Mutational analysis of a minibinder against a Halorubrum ArsR family transcriptional regulator

The site on this ArsR family transcriptional regulator from Halorubrum is mostly an exposed helical surface, where nonpolar side chains lie among acidic and basic ones. A binder must shield the nonpolar groups from water while leaving the neighbouring charges either solvated or paired. The starting design is a helical minibinder of 70 residues. Every structure and binding outcome here comes from computation, not experiment.

Target sequence: MSINNTPETRAFLSVLEAMDGPATMADIRKRTSLNEDKRHYQFKKLEKAGIINVEYKEWGGTSTAPMKEAQLTESGEELLESGFLDEETSEFERANVDIVELAEEVRTYNEFLKNSVYEDVKTLTKRVADLEEQITK

Starting binder sequence: SNEELREEVEEKLEEIQELIEAGEKLEAVRTMRTVLRILGILLESGEPEDVRFAQYAPREVAELVDQVAQ

The predicted pose of the binder on its target:
């Protein structure tokens, strides 16, 4: 499975390489500059591409949701073994970036963000409707 | 225009806060519905600035919902 070698994806996978094992959302947050939305996007992108498996762990400290944990699949290990994170590969990627592929990655991230916010709006719309019903009883 | 819709959201969020403080819970909730409808319109546009604007507003609405539900 081919994935775009973006700085954000490299940052995410570098944590998994450095830990030599599973990494939680909290591990990724502490070891990268990725904001929450970008971390969730990378979880989704890499799981869809078959590069990681995602499991849920017990509740993390300040989180109110189950903690996500990424673990490299066999394909993910092969990707790293092929030099995905190597400095030379990053230089080739920068020098050979197809502008069309970069624009597609931006478009894909915007669609992910739009859908995530839309689900929040749908959830709140239901809560507000329920609250209105409670008040008018 | 979408800029007008974004300004309307900001105005309505302030209005909701005032309605809650005035004890007008039903009007506050109905105004929240209007805000959420406008956020849906902004999200449908898909423009980055509209999506970024809509990214932060739901938390403000959630806080106001919690205040009314007390």
């Amino acid at each position: 499975m081919s994935i775009n070698n973006t700085p954000e994806t490299r940052a995410f996978l570098s944590v998994l390489e450095a830990m030599d094992g599973p990494a939680t959302m909290a591990d990724i947050r502490k070891r990268t500059s990725l904001n929450e939305d970008k971390r969730h996007y990378q979880f989704k992108k890499l799981e869809k591409a078959g590069i990681i498996n995602v499991e849920y762990k017990e509740w993390g400290g300040t989180s109110t949701a189950p903690m996500k944990e990424a673990q490299l699949t066999e394909s993910g290990e092969e990707l790293l073994e092929s030099g995905f994170l190597d400095e030379e590969t990053s230089e080739f990627e920068r020098a050979n970036v197809d502008i069309v592929e970069l624009a597609e990655e931006v478009r894909t991230y915007n669609e992910f963000l739009k859908n995530s916010v839309y689900e929040d709006v749908k959830t709140l719309t239901k809560r507000v409707a329920d609250l209105e019903e409670q008040i008018t009883k | 225009s979408n800029e007008e819709l974004r300004e309307e959201v900001e105005e309505k969020l302030e209005e909701i806060q005032e309605l809650i403080e005035a004890g007008e819970k039903l009007e506050a909730v109905r105004t929240m519905r209007t805000v959420l409808r406008i956020l849906g319109i902004l999200l449908e546009s898909g423009e980055p600035e509209d999506v970024r604007f809509a990214q932060y507003a739901p938390r403000e609405v959630a806080e106001l919902v919690d205040q009314v539900a007390q």

In the starting model, helices 2 and 3 of the binder lie along the target from L113 to T136, and helix 3 also reaches target E36 and D37. Each variant is made from the template, meaning the best design so far. Mutations always refer to the binder, and their contact partners belong to the target.

Variant 1. The mutations are M32→R and L36→R in helix 2 and V51→A in helix 3. In the template, M32 rests on target V128, L36 on V121, L124, T125 and V128, and V51 on L113 and K114. Much weaker binding is computed for this set. No reliable placement on the target emerges. Forcing arginines against nonpolar surface is a likely cause, although the mutations are not tested separately.

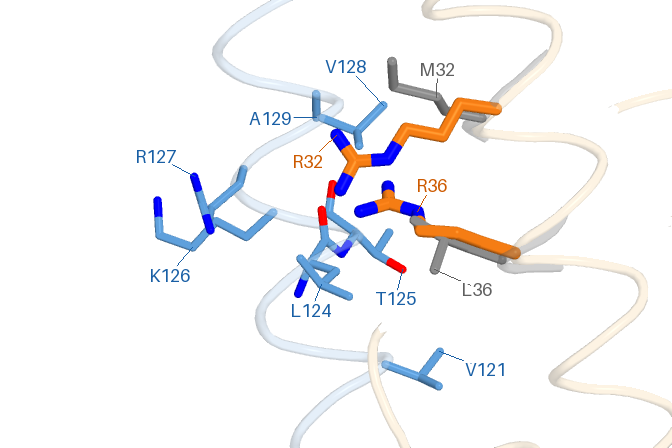
L36→R and M32→R, with the variant laid onto the earlier design's pose, old side chains in gray, new ones in orange, and target residues including V121, L124, T125 and V128 in blue. These views use one predicted model apiece and draw its polar contacts as dashes; a bond that most other predictions lack is treated as absent in the text.

Variant 2. E44→D shortens a helix 2 residue with no persistent target contact, and V51→L enlarges the helix 3 residue lying against target L113 and K114. This pair is predicted to outperform the template, and both mutations are carried forward. L51 meets target N110 and K114, D44 grazes Y118, and binder Q55 loses its packing against L113. The longer reach of leucine may help, but neither mutation can be credited alone.

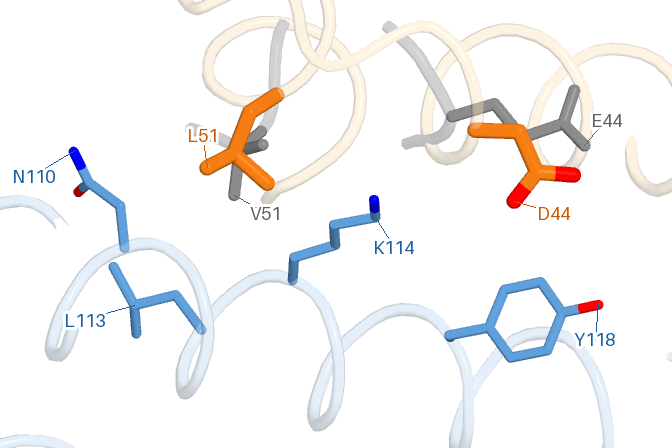
V51→L and E44→D with target N110, L113, K114 and Y118.

Variant 3. R33→I in helix 2 is combined with L51→Q and A62→K in helix 3. R33 lies on target V128 and forms a salt bridge with E132, L51 contacts N110 and K114, and A62 contacts L124. Their net effect is to reduce predicted binding. I33 keeps V128 but loses the salt bridge, Q51 only brushes K114, and K62, still on L124, brings a positive charge close to target R127. Any of these could contribute.

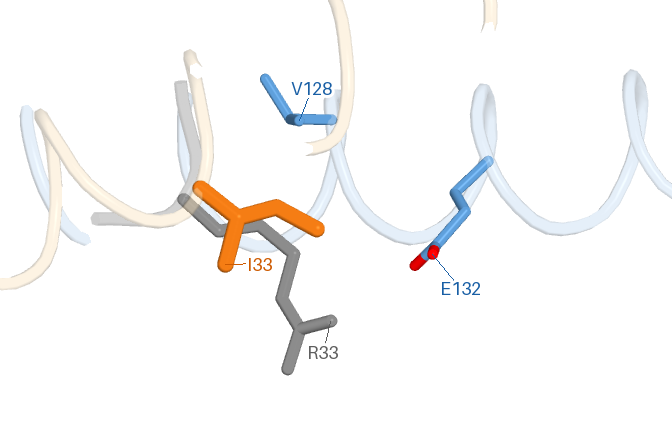
R33→I with target V128 and E132.

Variant 4. L36→I alters the helix 2 residue seated among target V121, L124, T125 and V128, and Q55→K alters a helix 3 residue in light contact with D37, L113 and V117. In this mutant, modelled binding is greatly diminished. The complex is too uncertain for contacts to be assigned. Isoleucine branches nearer the backbone than leucine and may fit poorly, but the lysine could also be responsible.

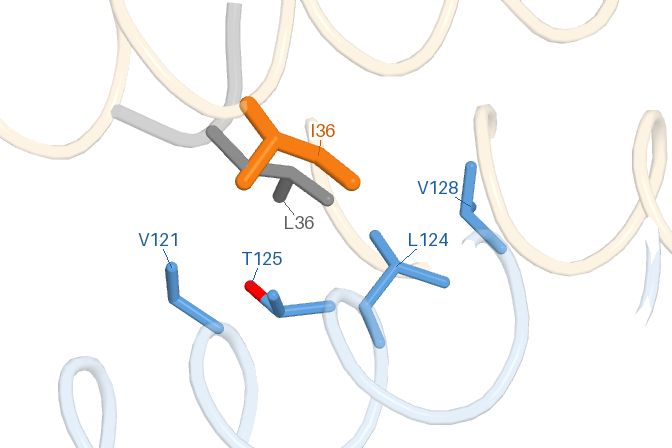
L36→I with target V121, L124, T125 and V128.

Variant 5. The mutations are R33→V and D44→L in helix 2 and A54→H in helix 3. R33 engages target V128 and E132, whereas D44 and A54 only skim Y118 and V117, respectively. The computed result is far weaker binding. The model settles on no dependable arrangement. Valine cannot pair with E132 and histidine may crowd the interface, though both explanations are conjecture.

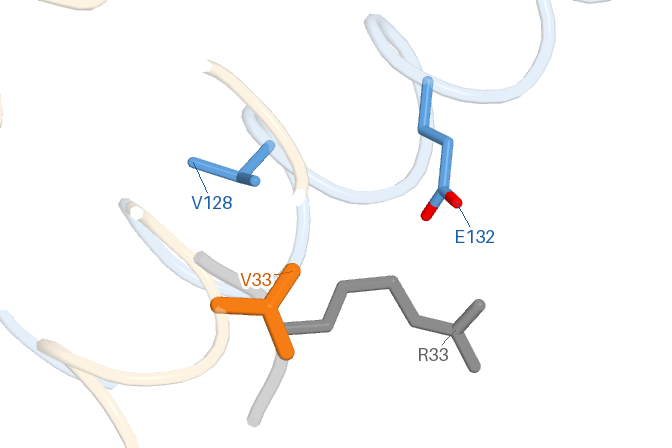
R33→V with target V128 and E132.

Variant 6. L51→V and Q55→N shorten two helix 3 side chains, the first lying on target N110 and K114 and the second just reaching D37, L113 and V117. The pair is predicted to underperform the template. V51 returns to L113 and K114, and N55 settles against L113 and V117. Contact with N110 is given up, but packing is also gained, so the contacts do not clearly explain the decline.

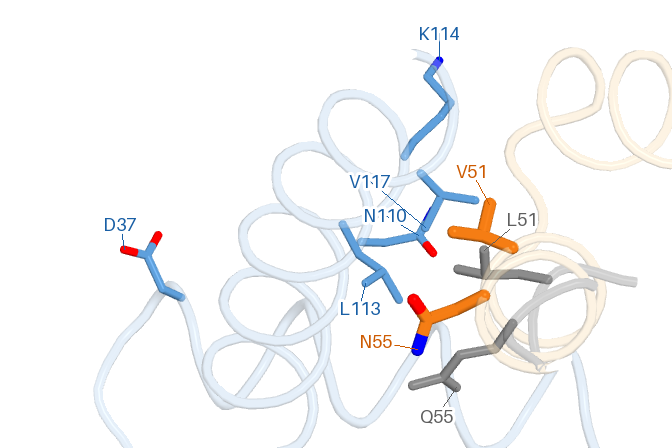
L51→V and Q55→N with target D37, N110, L113, K114 and V117.

Variant 7. P58→A replaces a proline within helix 3 that rests on target V117. Its effect is to boost predicted binding, and the mutation joins the template. A58 only grazes target V121 and L124, but its neighbours shift: binder L51 leaves N110, both L51 and Q55 now lie against V117, and R59 forms a salt bridge with D37. Proline lacks the amide hydrogen needed for helical hydrogen bonding, so its removal probably lets a more regular helix seat on the target.

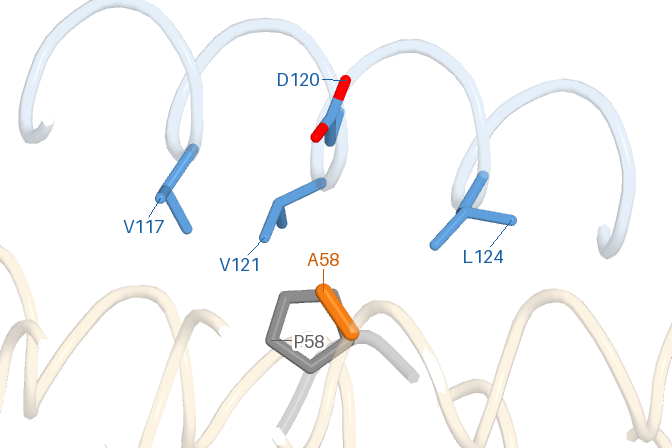
P58→A with target V117, D120, V121 and L124.

Variant 8. Q55→N and D66→E are both in helix 3, where Q55 hydrogen-bonds to target D37 and contacts V117, and D66 pairs with R127. In this mutant, predicted binding is roughly preserved, and the template is kept. N55 and E66 reproduce those interactions, while binder L51 trades V117 for N110. Each mutation retains its functional group, and the changes in length appear to be absorbed.

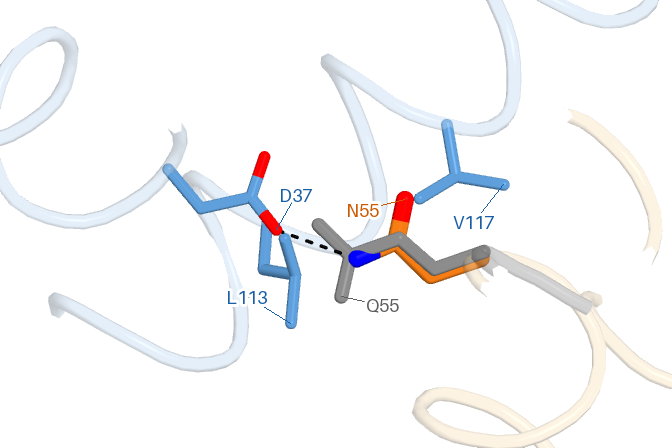
Q55→N with target D37, L113 and V117.

Variant 9. R33→Y replaces the helix 2 arginine that forms a salt bridge with target E132. Weaker binding is computed for this mutation. Y33 lies against V128 and E132 and hydrogen-bonds to E132 and the backbone of A129. Elsewhere, binder L26 loses E132, L36 loses V128 and L51 loses V117. The neutral ring's new contacts apparently do not repay the lost charge pair and the disturbed packing.

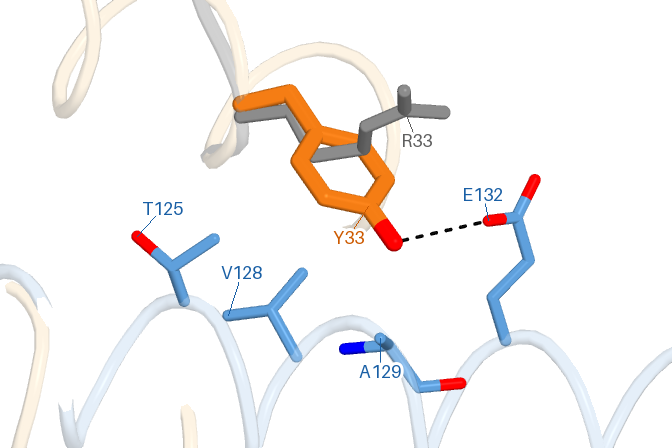
R33→Y with target T125, V128, A129 and E132, the old binder laid onto the new pose.

Variant 10. R33→Y, L36→K and L43→I all fall in helix 2. R33 pairs with target E132, L36 covers V121, L124, T125 and V128, and L43 contacts V117 and Y118. The set is predicted to fall far below the template. K36 retains only T125. Y33 contacts V128 and hydrogen-bonds to E132, but binder R30 loses its salt bridge there. I43 spreads over K114, V117, Y118 and V121. The loss exceeds that for R33→Y alone, plausibly because lysine abandons the nonpolar patch.

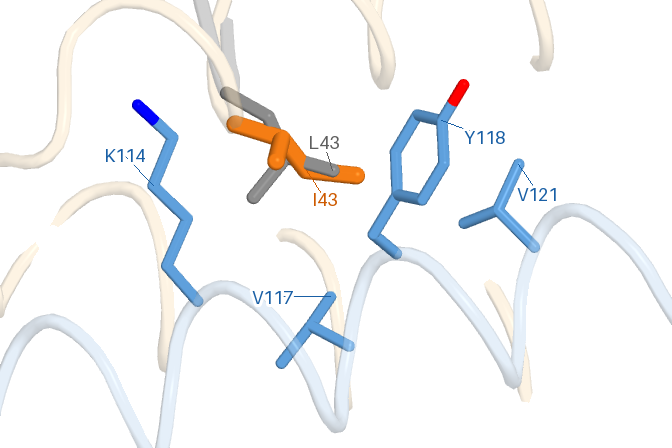
L43→I with target K114, V117, Y118 and V121.

Variant 11. Q55→N alone shortens the helix 3 amide that hydrogen-bonds to target D37 and rests on V117. It leaves predicted binding essentially as it was and is not adopted here. N55 keeps both interactions, and binder R59 gains a salt bridge with target E36 without evident benefit. Either amide seems adequate at this position.

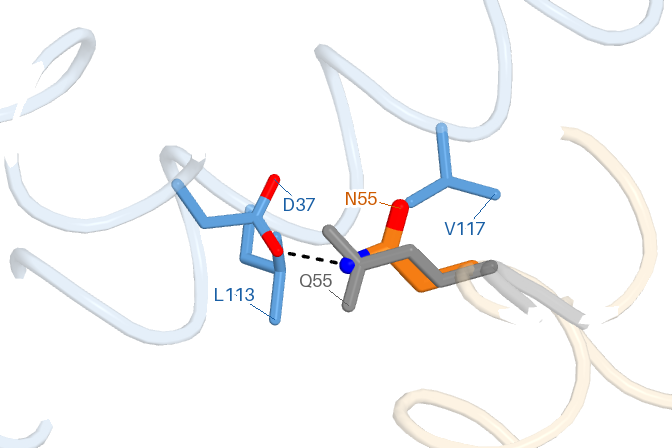
Q55→N with target D37, L113 and V117.

Variant 12. K25→M and L36→E in helix 2 accompany Q55→R in helix 3. K25 brushes target I135, L36 occupies the patch from V121 to V128, and Q55 engages D37 and V117. Modelled binding of this mutant is sharply diminished. M25 remains marginal, while R55 keeps V117, forms salt bridges with D37 and D120 and hydrogen-bonds to S116. The new binder glutamate, however, loses target V121 and L124. Placing a carboxylate by nonpolar surface probably costs more than the added charge pairs return.

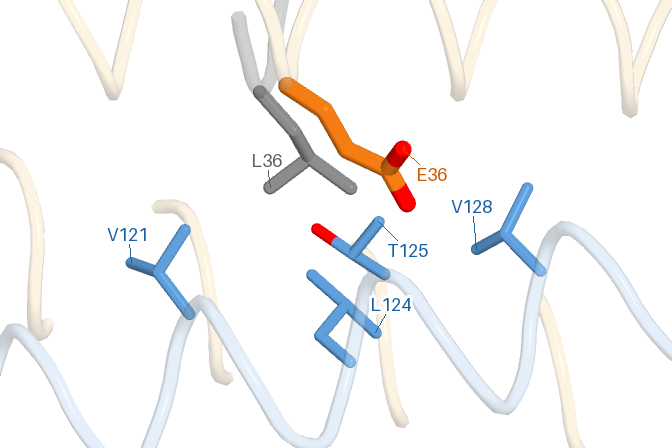
L36→E with target V121, L124, T125 and V128.

Variant 13. V61→Y and V68→I enlarge helix 3 valines that contact target L124 and L131, respectively. The computation gives weaker binding. I68 stays on L131, but Y61 scarcely reaches L124, and binder L26, L36 and A62 lose their respective contacts with E132, V121 and L124. The tyrosine may be too bulky for close approach, although its effect is not isolated.

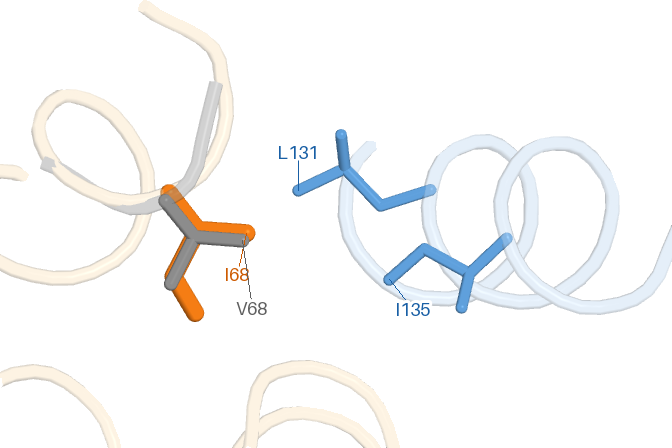
V68→I with target L131 and I135.

Variant 14. D66→E lengthens the acidic helix 3 residue paired with target R127. The variant is predicted to roughly match the template, which is retained. E66 forms the same salt bridge, suggesting, as in variant 8, that the flexible arginine accommodates a carboxylate at either distance.

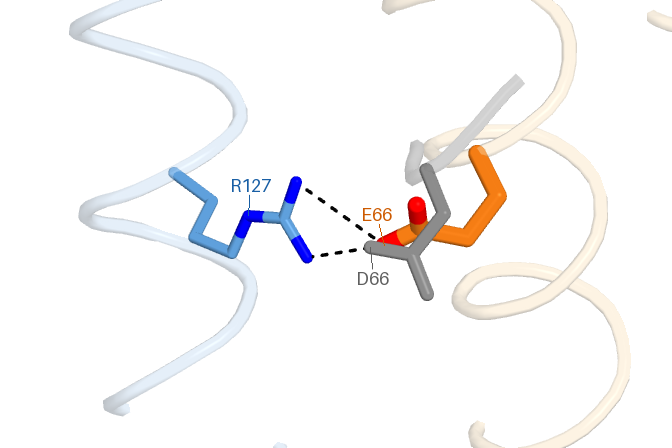
D66→E with target R127.

Variant 15. R33→K in helix 2 is combined with L51→V and Q55→N in helix 3. R33 pairs with target E132, L51 contacts L113, K114 and V117, and Q55 engages D37 and V117. Together they boost predicted binding, and all three enter the template. K33 keeps the salt bridge and adds packing against V128, V51 contacts L113 and K114, and N55 holds D37 and V117. Binder L43 gains K114 and P48 gains N110, while L26 loses E132 and V29 loses L131. Lysine is a plausible contributor, since the other two mutations fare worse in variant 6, but that template still contains P58, so the comparison is inconclusive.

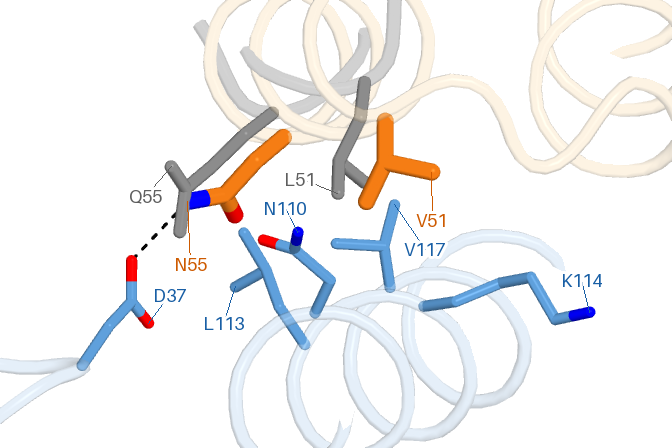
L51→V and Q55→N with target D37, N110, L113, K114 and V117.

Variant 16. L43→S changes the helix 2 leucine lying across target K114, V117 and Y118, and R52→Y changes a helix 3 residue that skims L113. In this mutant, predicted binding is diminished. S43 retains only V117, and binder L39 and P48 lose V121 and N110, respectively. Y52 rests on L113 and hydrogen-bonds to N110, but such gains apparently fail to offset the lost nonpolar coverage.

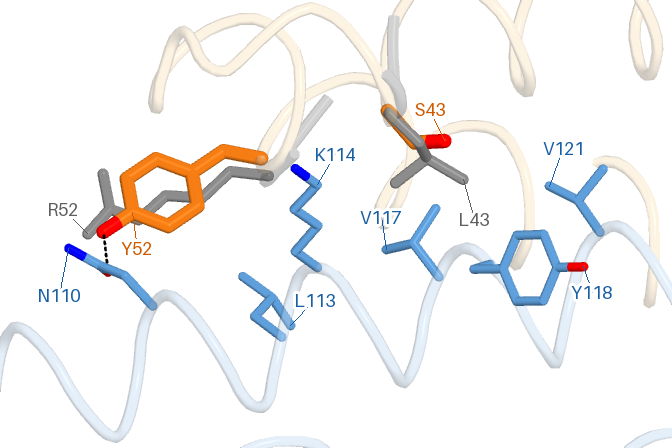
L43→S and R52→Y with target N110, L113, K114, V117, Y118 and V121.

Variant 17. L43→H replaces the same leucine over target K114, V117 and Y118, and G46→N alters a loop residue that grazes K114. Weaker binding is computed for the pair. H43 keeps V117 and Y118 but not K114, N46 remains peripheral, and binder L39 and P48 again lose V121 and N110. The resemblance to variant 16 suggests that polar side chains suit position 43 poorly, though removing glycine may also strain the loop.

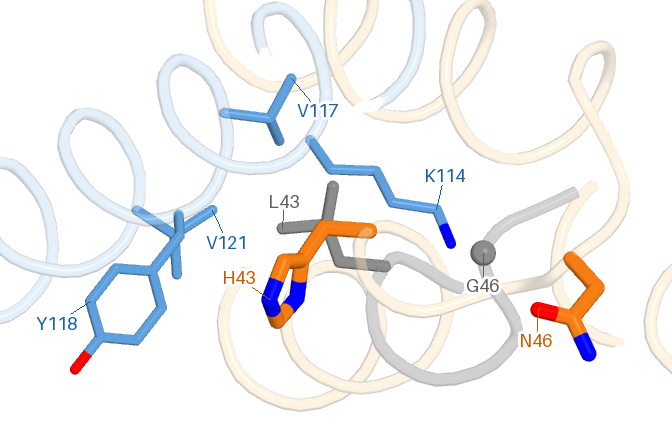
L43→H and G46→N with target K114, V117, Y118 and V121.

Variant 18. E14→A affects a helix 1 residue without lasting target contact, and A58→E a helix 3 residue that lightly touches target V117 and L124. The set is predicted to stand about level with the template and is not carried forward. A14 remains outside the interface. E58 lies against D120, V121 and L124, with its charge near that of D120, so added packing may offset repulsion. The result fits the idea that removing proline matters more than installing alanine.

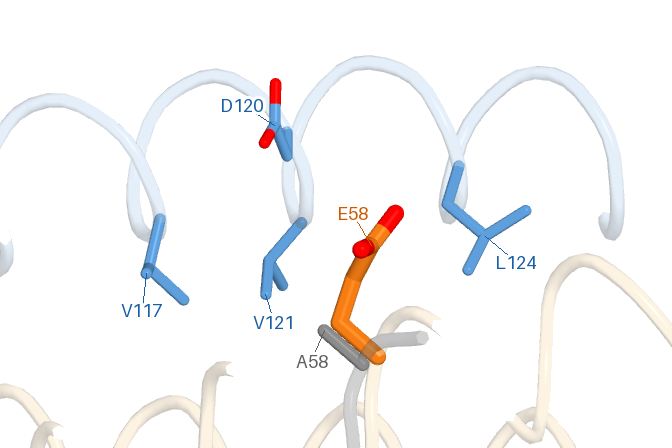
A58→E with target V117, D120, V121 and L124.

The best design overall is variant 15, which has a confidently modelled interface and is predicted to bind far better than the starting design. It carries R33→K, E44→D, Q55→N and P58→A, with position 51 back at its original valine.

Final binder sequence: SNEELREEVEEKLEEIQELIEAGEKLEAVRTMKTVLRILGILLDSGEPEDVRFANYAAREVAELVDQVAQ

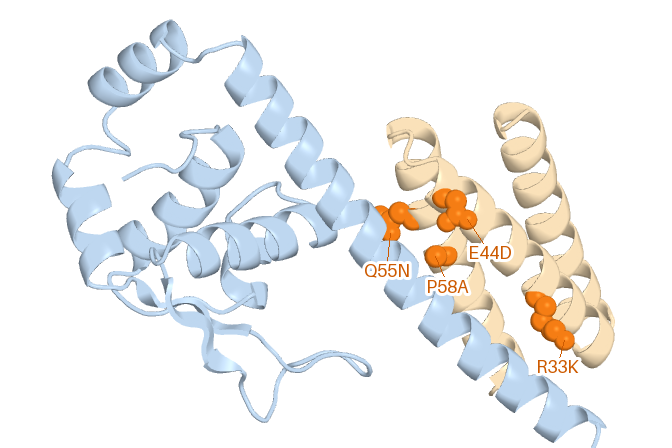
The whole final complex, with the target in pale blue, the binder in pale orange and side chains that differ from the start as orange spheres.

Against this target, the predictions favor a nonpolar face on two helices, edged with complementary charges. At its centre, binder L36 covers target V121, L124, T125 and V128, and L43 covers K114, V117 and Y118. Every variant replacing either leucine fares worse, far worse for L36, although all carry other mutations. Binder L26, V29, M32, L39, V61, V65 and V68 extend this face from target V121 to T136. At the other end, binder P48 meets target N110, and position 51 takes valine or leucine against K114, depending on context.

Around the edges, the predictions favor positive side chains at binder positions 30 and 33 for target E132 and at 59 for D37, either acid at 66 for R127, and either amide at 55 for D37. They disfavor proline at 58 and uncharged replacements at 33. On the less direct evidence of combined mutations, they also argue against charge at 36, polar residues at 43 and a bulky ring at 61. Added hydrogen bonds or salt bridges are not expected to compensate for disrupting the nonpolar centre.